Interviewer: The target is AmmeMemoRadiSam system protein A from an Anaerolineales bacterium: MHEEEGRLTEAAGRILVDVARRSLEAFVRHQTFYEPAQTDLPAAVSRPGATFVTLTQWGELRGCIGTVQAYRDLVSDVAQNAVAAASRDPRFVPVAVEELKSIRLSVSVLTPPKKLIYTDYEDLLARLRPEVDGVVLSWQARRSLLLPQVWERIADPAQFLRSLCLKGHIPEKELRVVPPTVTVSTFQAQHFYEEGYLEPGGKAPTTSRPGK

The starting design is a 93-residue minibinder: MTIDEIVALVFDYLNSFGDFLLFSDFLDFDFIDKMAEKAKSPEEFMDYLRENFEEQRKKRRSSGSSSSSELEFFERFFEQFFEYLEDRFELQQ

The two are predicted to dock like this:
């Protein structure tokens, strides 16, 4: 039996990584925006999607920008996020041309968020799957998201939810209201890595992992 | 575009940083909530956000407590923040 929820083939993932690299190179070197020809792309990368592009340099984070809610096709989203990670992450100065050889990138493709039905706080804690689930909280007009990889830094589900509340300026007490006032959605990420990519912390990634 | 939608865009921007967990040093969420209640139009709400940014910019420059790199980070953050909001506000036109 086959899972059909927007999973990409490895070949499609390599296309996205190549698009990210070409976009990064074009912008950093020439201040131009790379536009891949749509006629050469598989349909899977021409559909709407949300991605994050992560740049590392010698195993240290160099930029990470992404899309919360899909509004453009996957390939365009990757191209724009690669440029944003290099030039519009305020934690870092813009990437310089001489850094390009030492920068490696990854592309994370998010599955559409799926509402998680829960009855109370203890049920919510029990349903979250560390290292598998990315989580979106929604409360009134507020929304916050943490990627599945954040579980490596925050393994306790209660603390993971507390961080989401802080990030989204959502009163933590709202997690305990019954019936629930906070909408929780979960998603997963497919990760595609450029050759030689090291995750932040200097570790080589594993290939073809759900939620990683 | 409604004020609630602008507030949602604020949070979408904050979430675009995949592993950046806290923004409390850069945005005053109590101020945002108060101005969202006070504003009579989306345009007025955007004006309140800009005025608050300029007030904080002046305070940081005049106090002398912020380093050059902290001030540069603050200005990059808010320039990109308003660019993000304005681009998305225009998409709603």
């Amino acid at each position: 039996m086959h899972e059909e929820e927007g999973r990409l083939t490895e070949a499609a993932g390599r296309i996205l990584v190549d698009v990210a690299r070409r976009s990064l190179e074009a912008f950093v070197r020439h201040q131009t925006f790379y536009e891949p020809a749509q006629t050469d792309l598989p349909a899977a990368v021409s559909r709407p999607g949300a991605t994050f592009v992560t740049l590392t340099q010698w195993g240290e984070l160099r930029g990470c920008i992404g899309t919360v809610q899909a509004y453009r096709d996957l390939v365009s989203d990757v191209a724009q996020n690669a440029v944003a990670a290099a030039s519009r992450d305020p934690r870092f100065v813009p990437v310089a041309v001489e850094e390009l050889k030492s920068i490696r990138l990854s592309v994370s493709v998010l599955t559409p968020p799926k509402k998680l039905i829960y009855t109370d706080y203890e049920d919510l804690l029990a349903r979250l799957r560390p290292e598998v689930d990315g989580v979106v909280l929604s409360w009134q007009a507020r929304r916050s998201l943490l990627l599945p990889q954040v579980w490596e830094r925050i393994a306790d589900p209660a603390q993971f939810l507390r961080s989401l509340c802080l990030k989204g300026h959502i009163p933590e007490k709202e997690l305990r209201v019954v019936p629930p006032t906070v909408t929780v959605s979960t998603f997963q990420a497919q990760h595609f890595y450029e050759e030689g990519y090291l995750e932040p912390g200097g570790k080589a990634p594993t290939t073809s992992r759900p939620g990683k | 575009m409604t004020i609630d939608e602008i507030v949602a865009l604020v949070f979408d921007y904050l979430n675009s940083f995949g592993d950046f967990l806290l923004f409390s040093d850069f945005l005053d969420f109590d101020f945002i909530d108060k101005m969202a209640e006070k504003a009579k139009s989306p345009e007025e709400f955007m004006d309140y956000l800009r005025e608050n940014f300029e007030e904080q910019r002046k305070k940081r420059r005049s106090s002398g407590s912020s380093s050059s790199s902290e001030l540069e980070f603050f200005e990059r953050f808010f320039e990109q923040f308003f660019e993000y909001l304005e681009d998305r506000f225009e998409l709603q036109q």

Where do they meet?

Designer: The binder's first helix and following loop lie against target strands around I65 and R143 to L145. Its fifth helix meets the target's R88, P90 and R91, and its third reaches R142 and H169. All structures and outcomes here come from a prediction model, and none is measured.

Interviewer: With the starting design as the current lead, what does F17H+D19L do?

Designer: Computed binding goes down sharply. The binder's loop residue F17 rests on target I65, D89 and P90, while D19 forms a salt bridge with target R153. Histidine is more polar and leucine uncharged, so both interactions may suffer, but the model cannot place this mutant reliably.

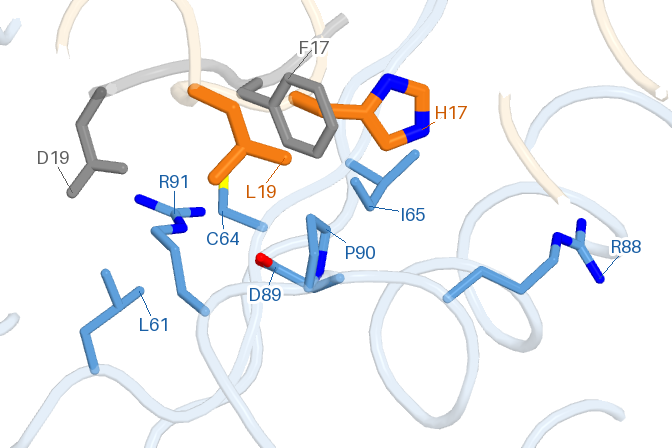
F17H+D19L laid onto the earlier pose near target I65, D89 and P90, with old side chains gray, new ones orange and target residues blue. Here and below, any dashes link polar atoms that lie close in one sampled model; the text follows the consensus of the predictions, so the two can differ.

Interviewer: What about D12E+L21H?

Designer: Predicted binding is essentially unchanged. In the first helix, position 12 trades its salt bridge with target R143 for contact with V68. Loop position 21 lets go of target L146, while binder L22 picks up target R91. The gains may offset the losses.

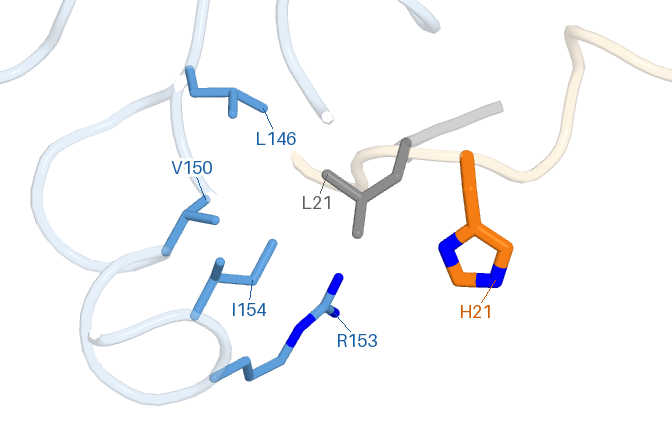
L21H near target L146, V150 and R153.

Interviewer: And D33Q+F73Y?

Designer: It comes out about level in the prediction. Neutral glutamine in the third helix gives up the salt bridge with target R142. In the fifth, tyrosine covers target P90 and R91 as phenylalanine does. Binder F11 and F20 gain contacts, perhaps compensating, though N15 loses target V68.

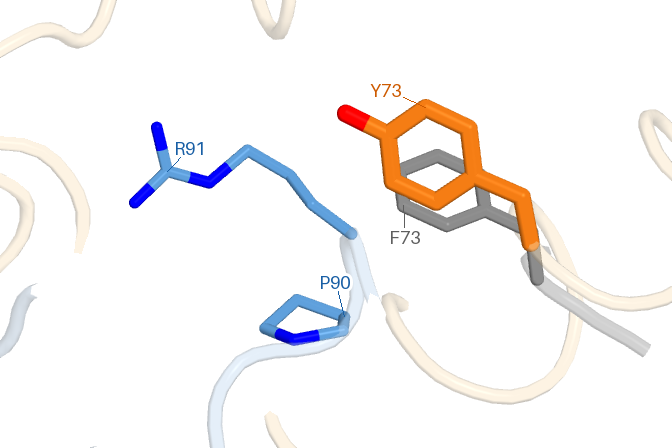
F73Y beside target P90 and R91.

Interviewer: How does N15S+L21F fare?

Designer: Computed binding hardly moves. N15, in the first helix, hydrogen-bonds to target K167 and the backbone of R143 and L145; the shorter serine keeps only the L145 bond. F21 leaves target L146 and just grazes K167. The contacts don't explain why so little is lost.

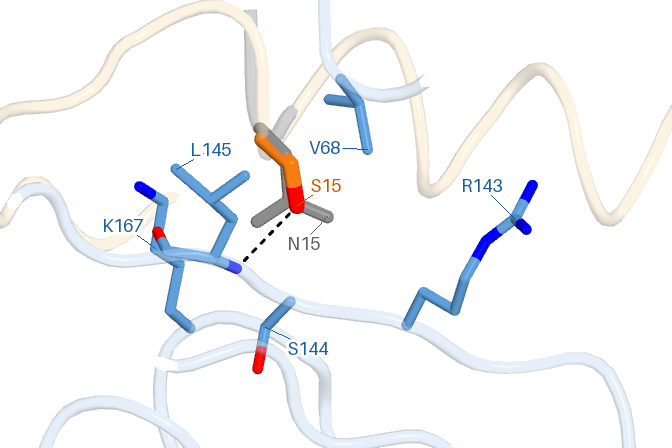
N15S among target R143, S144, L145 and K167.

Interviewer: What happens with D12F+F29T?

Designer: Predicted binding is reduced. The mutations remove the charge paired with target R143 and the third-helix ring lying against target H169. Either could matter, and no dependable pose emerges to show the new contacts.

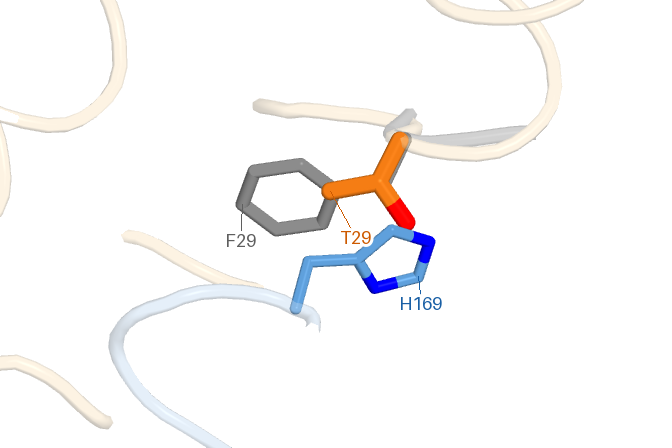
F29T laid onto the earlier pose beside target H169.

Interviewer: And V7I+F17I?

Designer: Computed binding goes up substantially, making this the current lead. The longer I7, in the first helix, settles against target A141, which valine only brushes. I17 keeps target I65 and P90 and exchanges D89 for R91. Next door, the backbone of binder G18 gains hydrogen bonds to target C64 and R91, although N15 loses its bond to K167. The loop may seat better, but neither mutation can take sole credit.

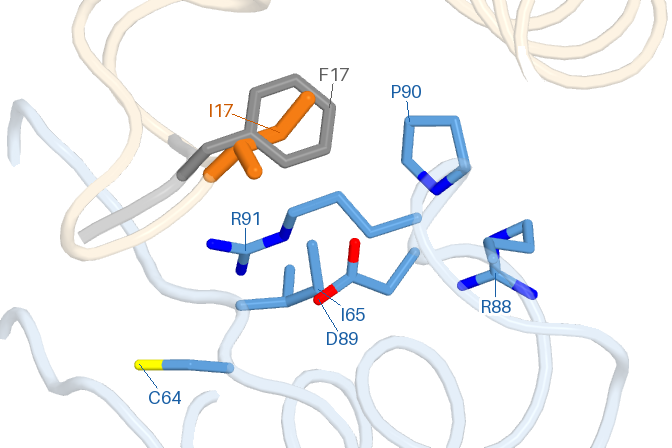
F17I beside target C64, I65, P90 and R91.

Interviewer: On that background, what does N15D+D19E do?

Designer: It comes out behind in the prediction. D15 gains salt bridges with target R143 and K167 but loses the hydrogen bond to R143's backbone, as aspartate lacks asparagine's donor group. Position 19 stays marginal, and binder R76 loses target V93. New charge pairs don't guarantee a gain.

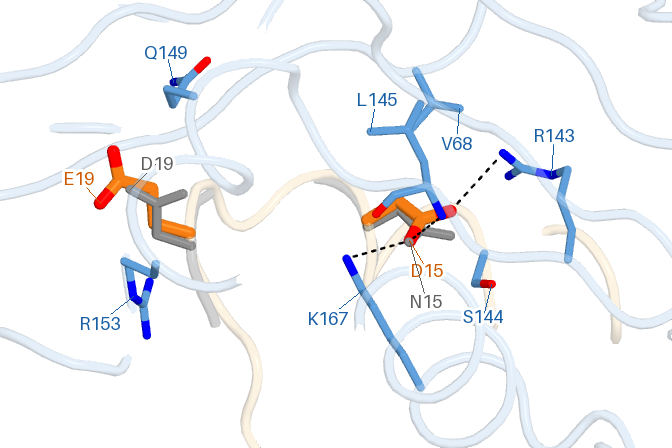
N15D+D19E with target R143, L145, R153 and K167.

Interviewer: What about D12E+F29L?

Designer: In the model it scores below the current lead. Glutamate keeps the charge but loses the salt bridge with target R143, and leucine loses H169. Binder D4 and R76 also shed contacts. D12E is tolerated in the earlier pairing, which casts suspicion on F29L, though the background differs.

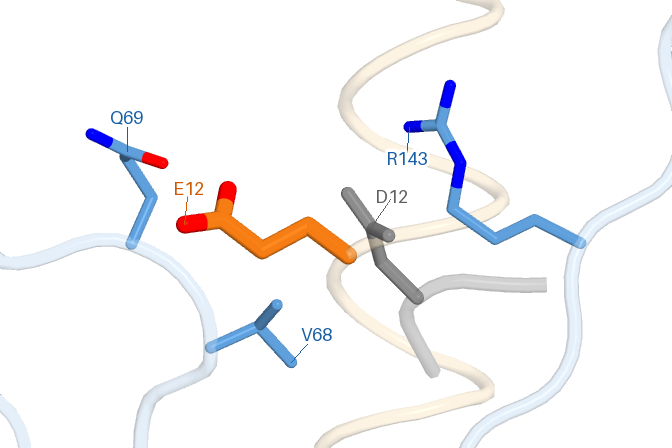
D12E near target V68, Q69 and R143.

Interviewer: And D4V+L21M?

Designer: Predicted binding stays about the same. Valine, early in the first helix, gives up contact with target A141. Flexible methionine keeps the contact L21 now makes with target K167 and adds S163. These may be minor contacts, or they may cancel.

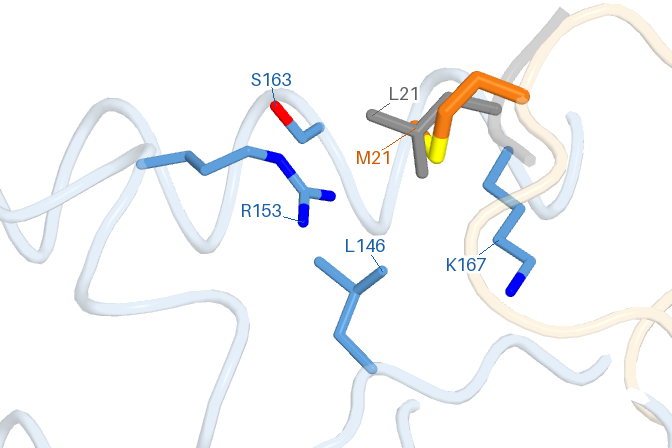
L21M near target S163 and K167.

Interviewer: How about I17L+L22E?

Designer: The prediction is roughly a tie. Leucine holds target P90 but loses I65 and R91, and binder R76 loses target V93. Position 22, in the second helix, has no lasting contact either way. Leucine's matching size and hydrophobicity may be enough.

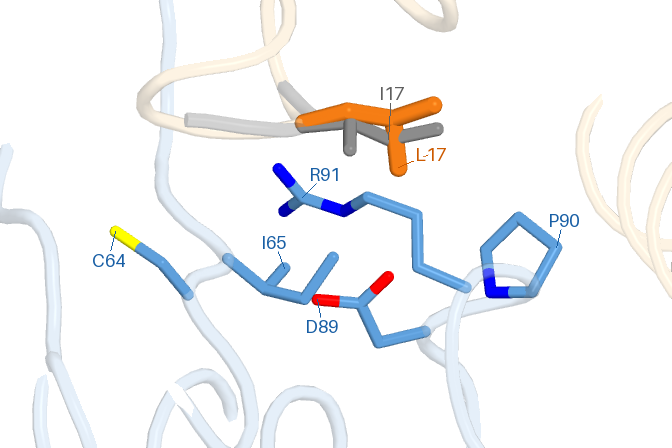
I17L beside target I65, P90 and R91.

Interviewer: What does I17V+D33E give?

Designer: Computed binding goes down. Valine touches the same target residues as isoleucine, and E33 keeps the salt bridge with target R142. Elsewhere, binder R88 gains a hydrogen bond to target Y71, but binder D4 loses target A141, and binder R76 loses target V93 and its bond to F92. Even conservative mutations seem able to disturb distant contacts.

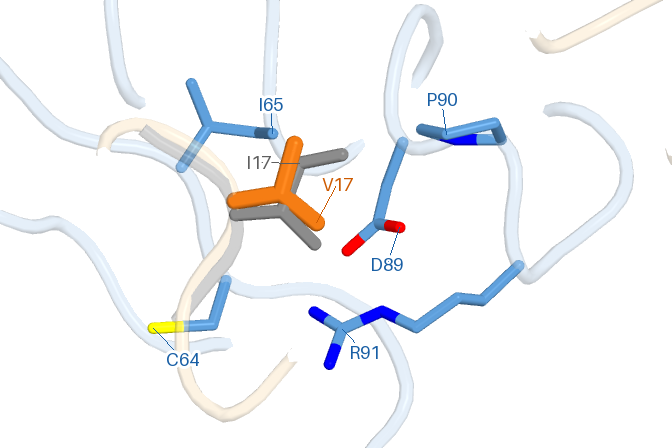
I17V beside target I65, P90 and R91.

Interviewer: And L21H+R76L?

Designer: Predicted binding is reduced. From the fifth helix, R76 hydrogen-bonds to the backbone of target P90 and F92 and lies along that loop as far as V93. Leucine cannot make those bonds and scarcely reaches P90, which binder Q80 also loses. H21 loosens from target K167. With L21H tolerated earlier, losing arginine is the likelier cause.

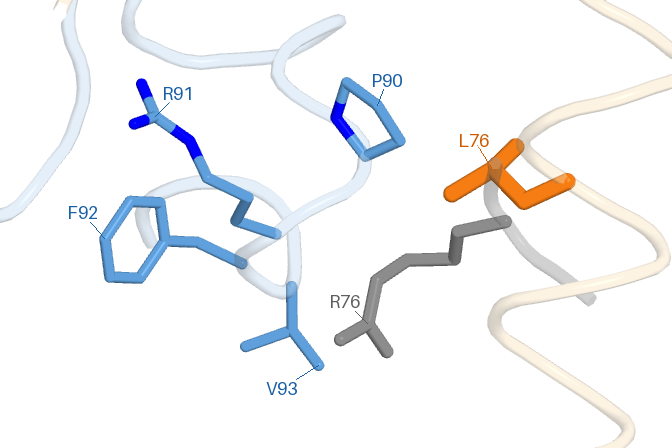
R76L facing target P90, F92 and V93.

Interviewer: What about I17V+F73W?

Designer: This mutant falls behind in the prediction. V17 keeps its partners, and tryptophan adds a hydrogen bond to the backbone of target P90. Binder L22 gains target L166, but R76 and Q80 stop packing against P90, perhaps crowded by the larger ring. Both I17V mutants lose ground, so valine may contribute too.

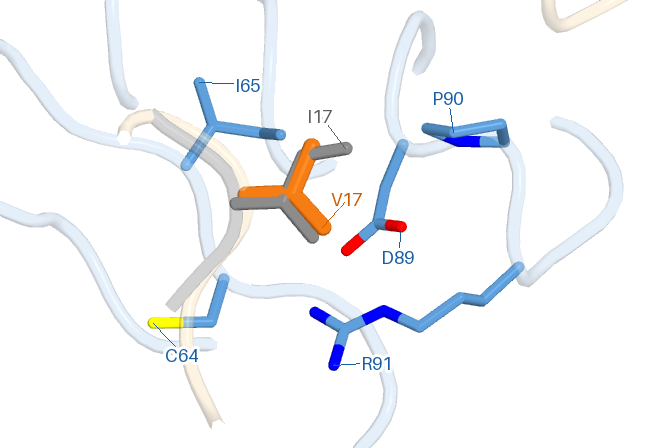
I17V with target C64, I65 and P90.

Interviewer: And D12Y+R88I, at the binder's own R88?

Designer: Computed binding drops. Tyrosine rests on target V68 instead of pairing with R143. In the fifth helix, I88 loses arginine's faint contact with target Y71, and binder Q80 comes off target P90. Both mutants with an aromatic at 12 fare worse, though neither isolates it.

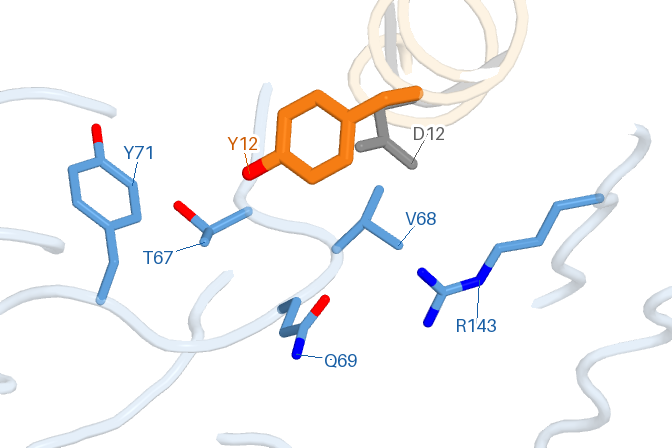
D12Y near target V68 and R143.

Interviewer: What happens with F29M+Q80F?

Designer: Predicted binding is improved, and this becomes the current lead. Methionine keeps target H169 and adds R142, while binder L27 also reaches H169. In the fifth helix, F80 meets target R88 and P90 as glutamine does, but a flat ring plausibly fits better against proline and the arginine side chain. Either mutation could be responsible.

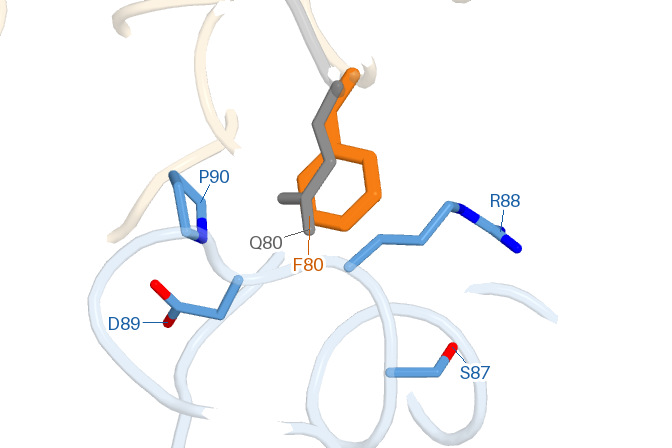
Q80F against target R88 and P90.

Interviewer: From there, what does F23Y+F80D do?

Designer: It scores below the current lead in the prediction. Aspartate forms a salt bridge with target R88 but abandons P90. In the second helix, Y23 also loses phenylalanine's contact with P90. Covering that proline appears to be worth more than the charge pair.

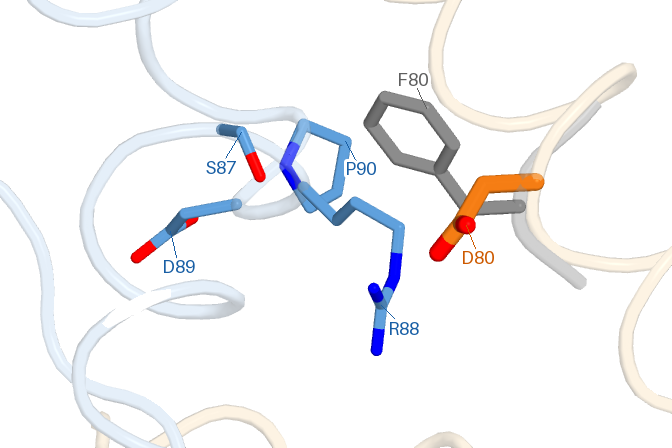
F80D beside target R88 and P90.

Interviewer: And E5D+N15D?

Designer: Predicted binding is about unchanged. Position 5, in the first helix, stays clear of the target. D15 keeps its hydrogen bond to target L145 and swaps the one to R143 for a salt bridge with K167. That hints that D19E contributes to the earlier N15D mutant's decline, though the lead has since changed.

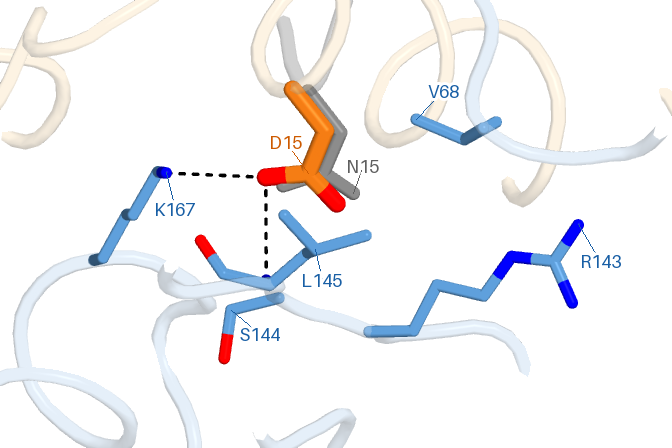
N15D among target R143, L145 and K167.

Interviewer: What about L21D+F73I?

Designer: It comes out ahead in the prediction and becomes the current lead. D21 gives up a faint contact with target K167, and I73 only skims target P90 and R91, while binder R76 gains packing against target F92. A smaller residue at 73 may leave R76 more room, but the contacts explain this gain only weakly.

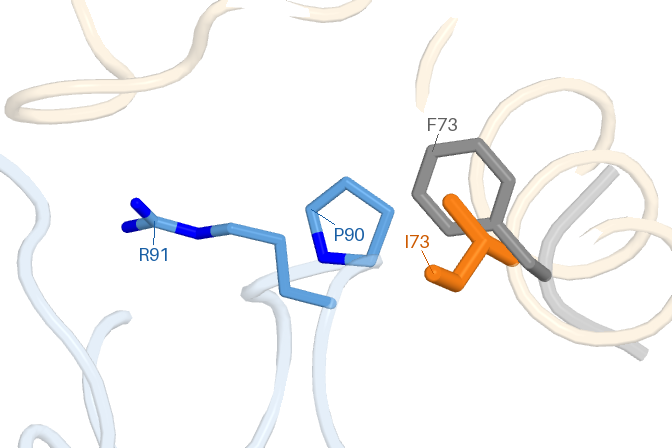
F73I near target P90 and R91.

Interviewer: Which design is best overall?

Designer: That one, carrying V7I+F17I+L21D+F29M+F73I+Q80F. Its predicted binding is far above the starting design's, with a confidently modelled interface. Its sequence is: MTIDEIIALVFDYLNSIGDFDLFSDFLDMDFIDKMAEKAKSPEEFMDYLRENFEEQRKKRRSSGSSSSSELEIFERFFEFFFEYLEDRFELQQ

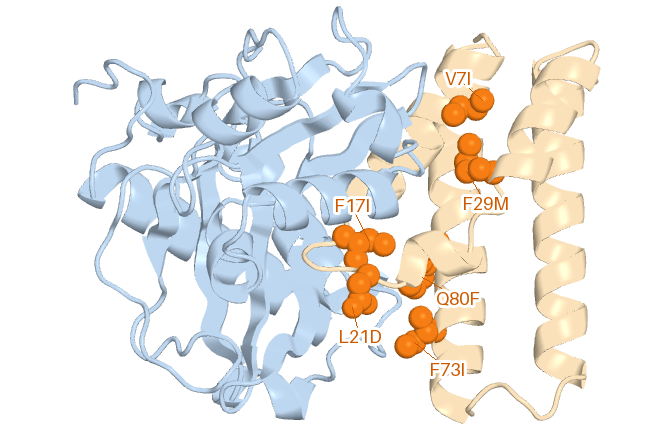
The final complex, with the target pale blue, the binder pale orange and side chains that differ from the start as orange spheres.

Interviewer: So what does this target want from a binder?

Designer: The predictions favor hydrophobic cover around target P90, from binder I17, F77 and F80, with R76 hydrogen-bonding to that loop's backbone. Leucine is tolerated at 17, and 73 needs no aromatic ring. Along the target's strands, they favor backbone hydrogen bonds from binder S16 and G18, and a small polar side chain at 15.

Binder I7, F11, L27 and M29 supply nonpolar contact with target A141, R142 and H169. Acidic D12, D33 and E83 pair with target R143, R142 and R88 respectively, although the bridges from 12 and 33 can be lost without a clear penalty in some mutants. Position 21 accepts varied side chains.

Mutants predicted to bind less well carry aromatics at 12, histidine or valine at 17, threonine or leucine at 29, tryptophan at 73, leucine at 76 or aspartate at 80. Each comes with a second mutation, so these are tentative things to avoid. Above all, the predictions favor keeping the target's P90 loop covered and hydrogen-bonded over adding salt bridges.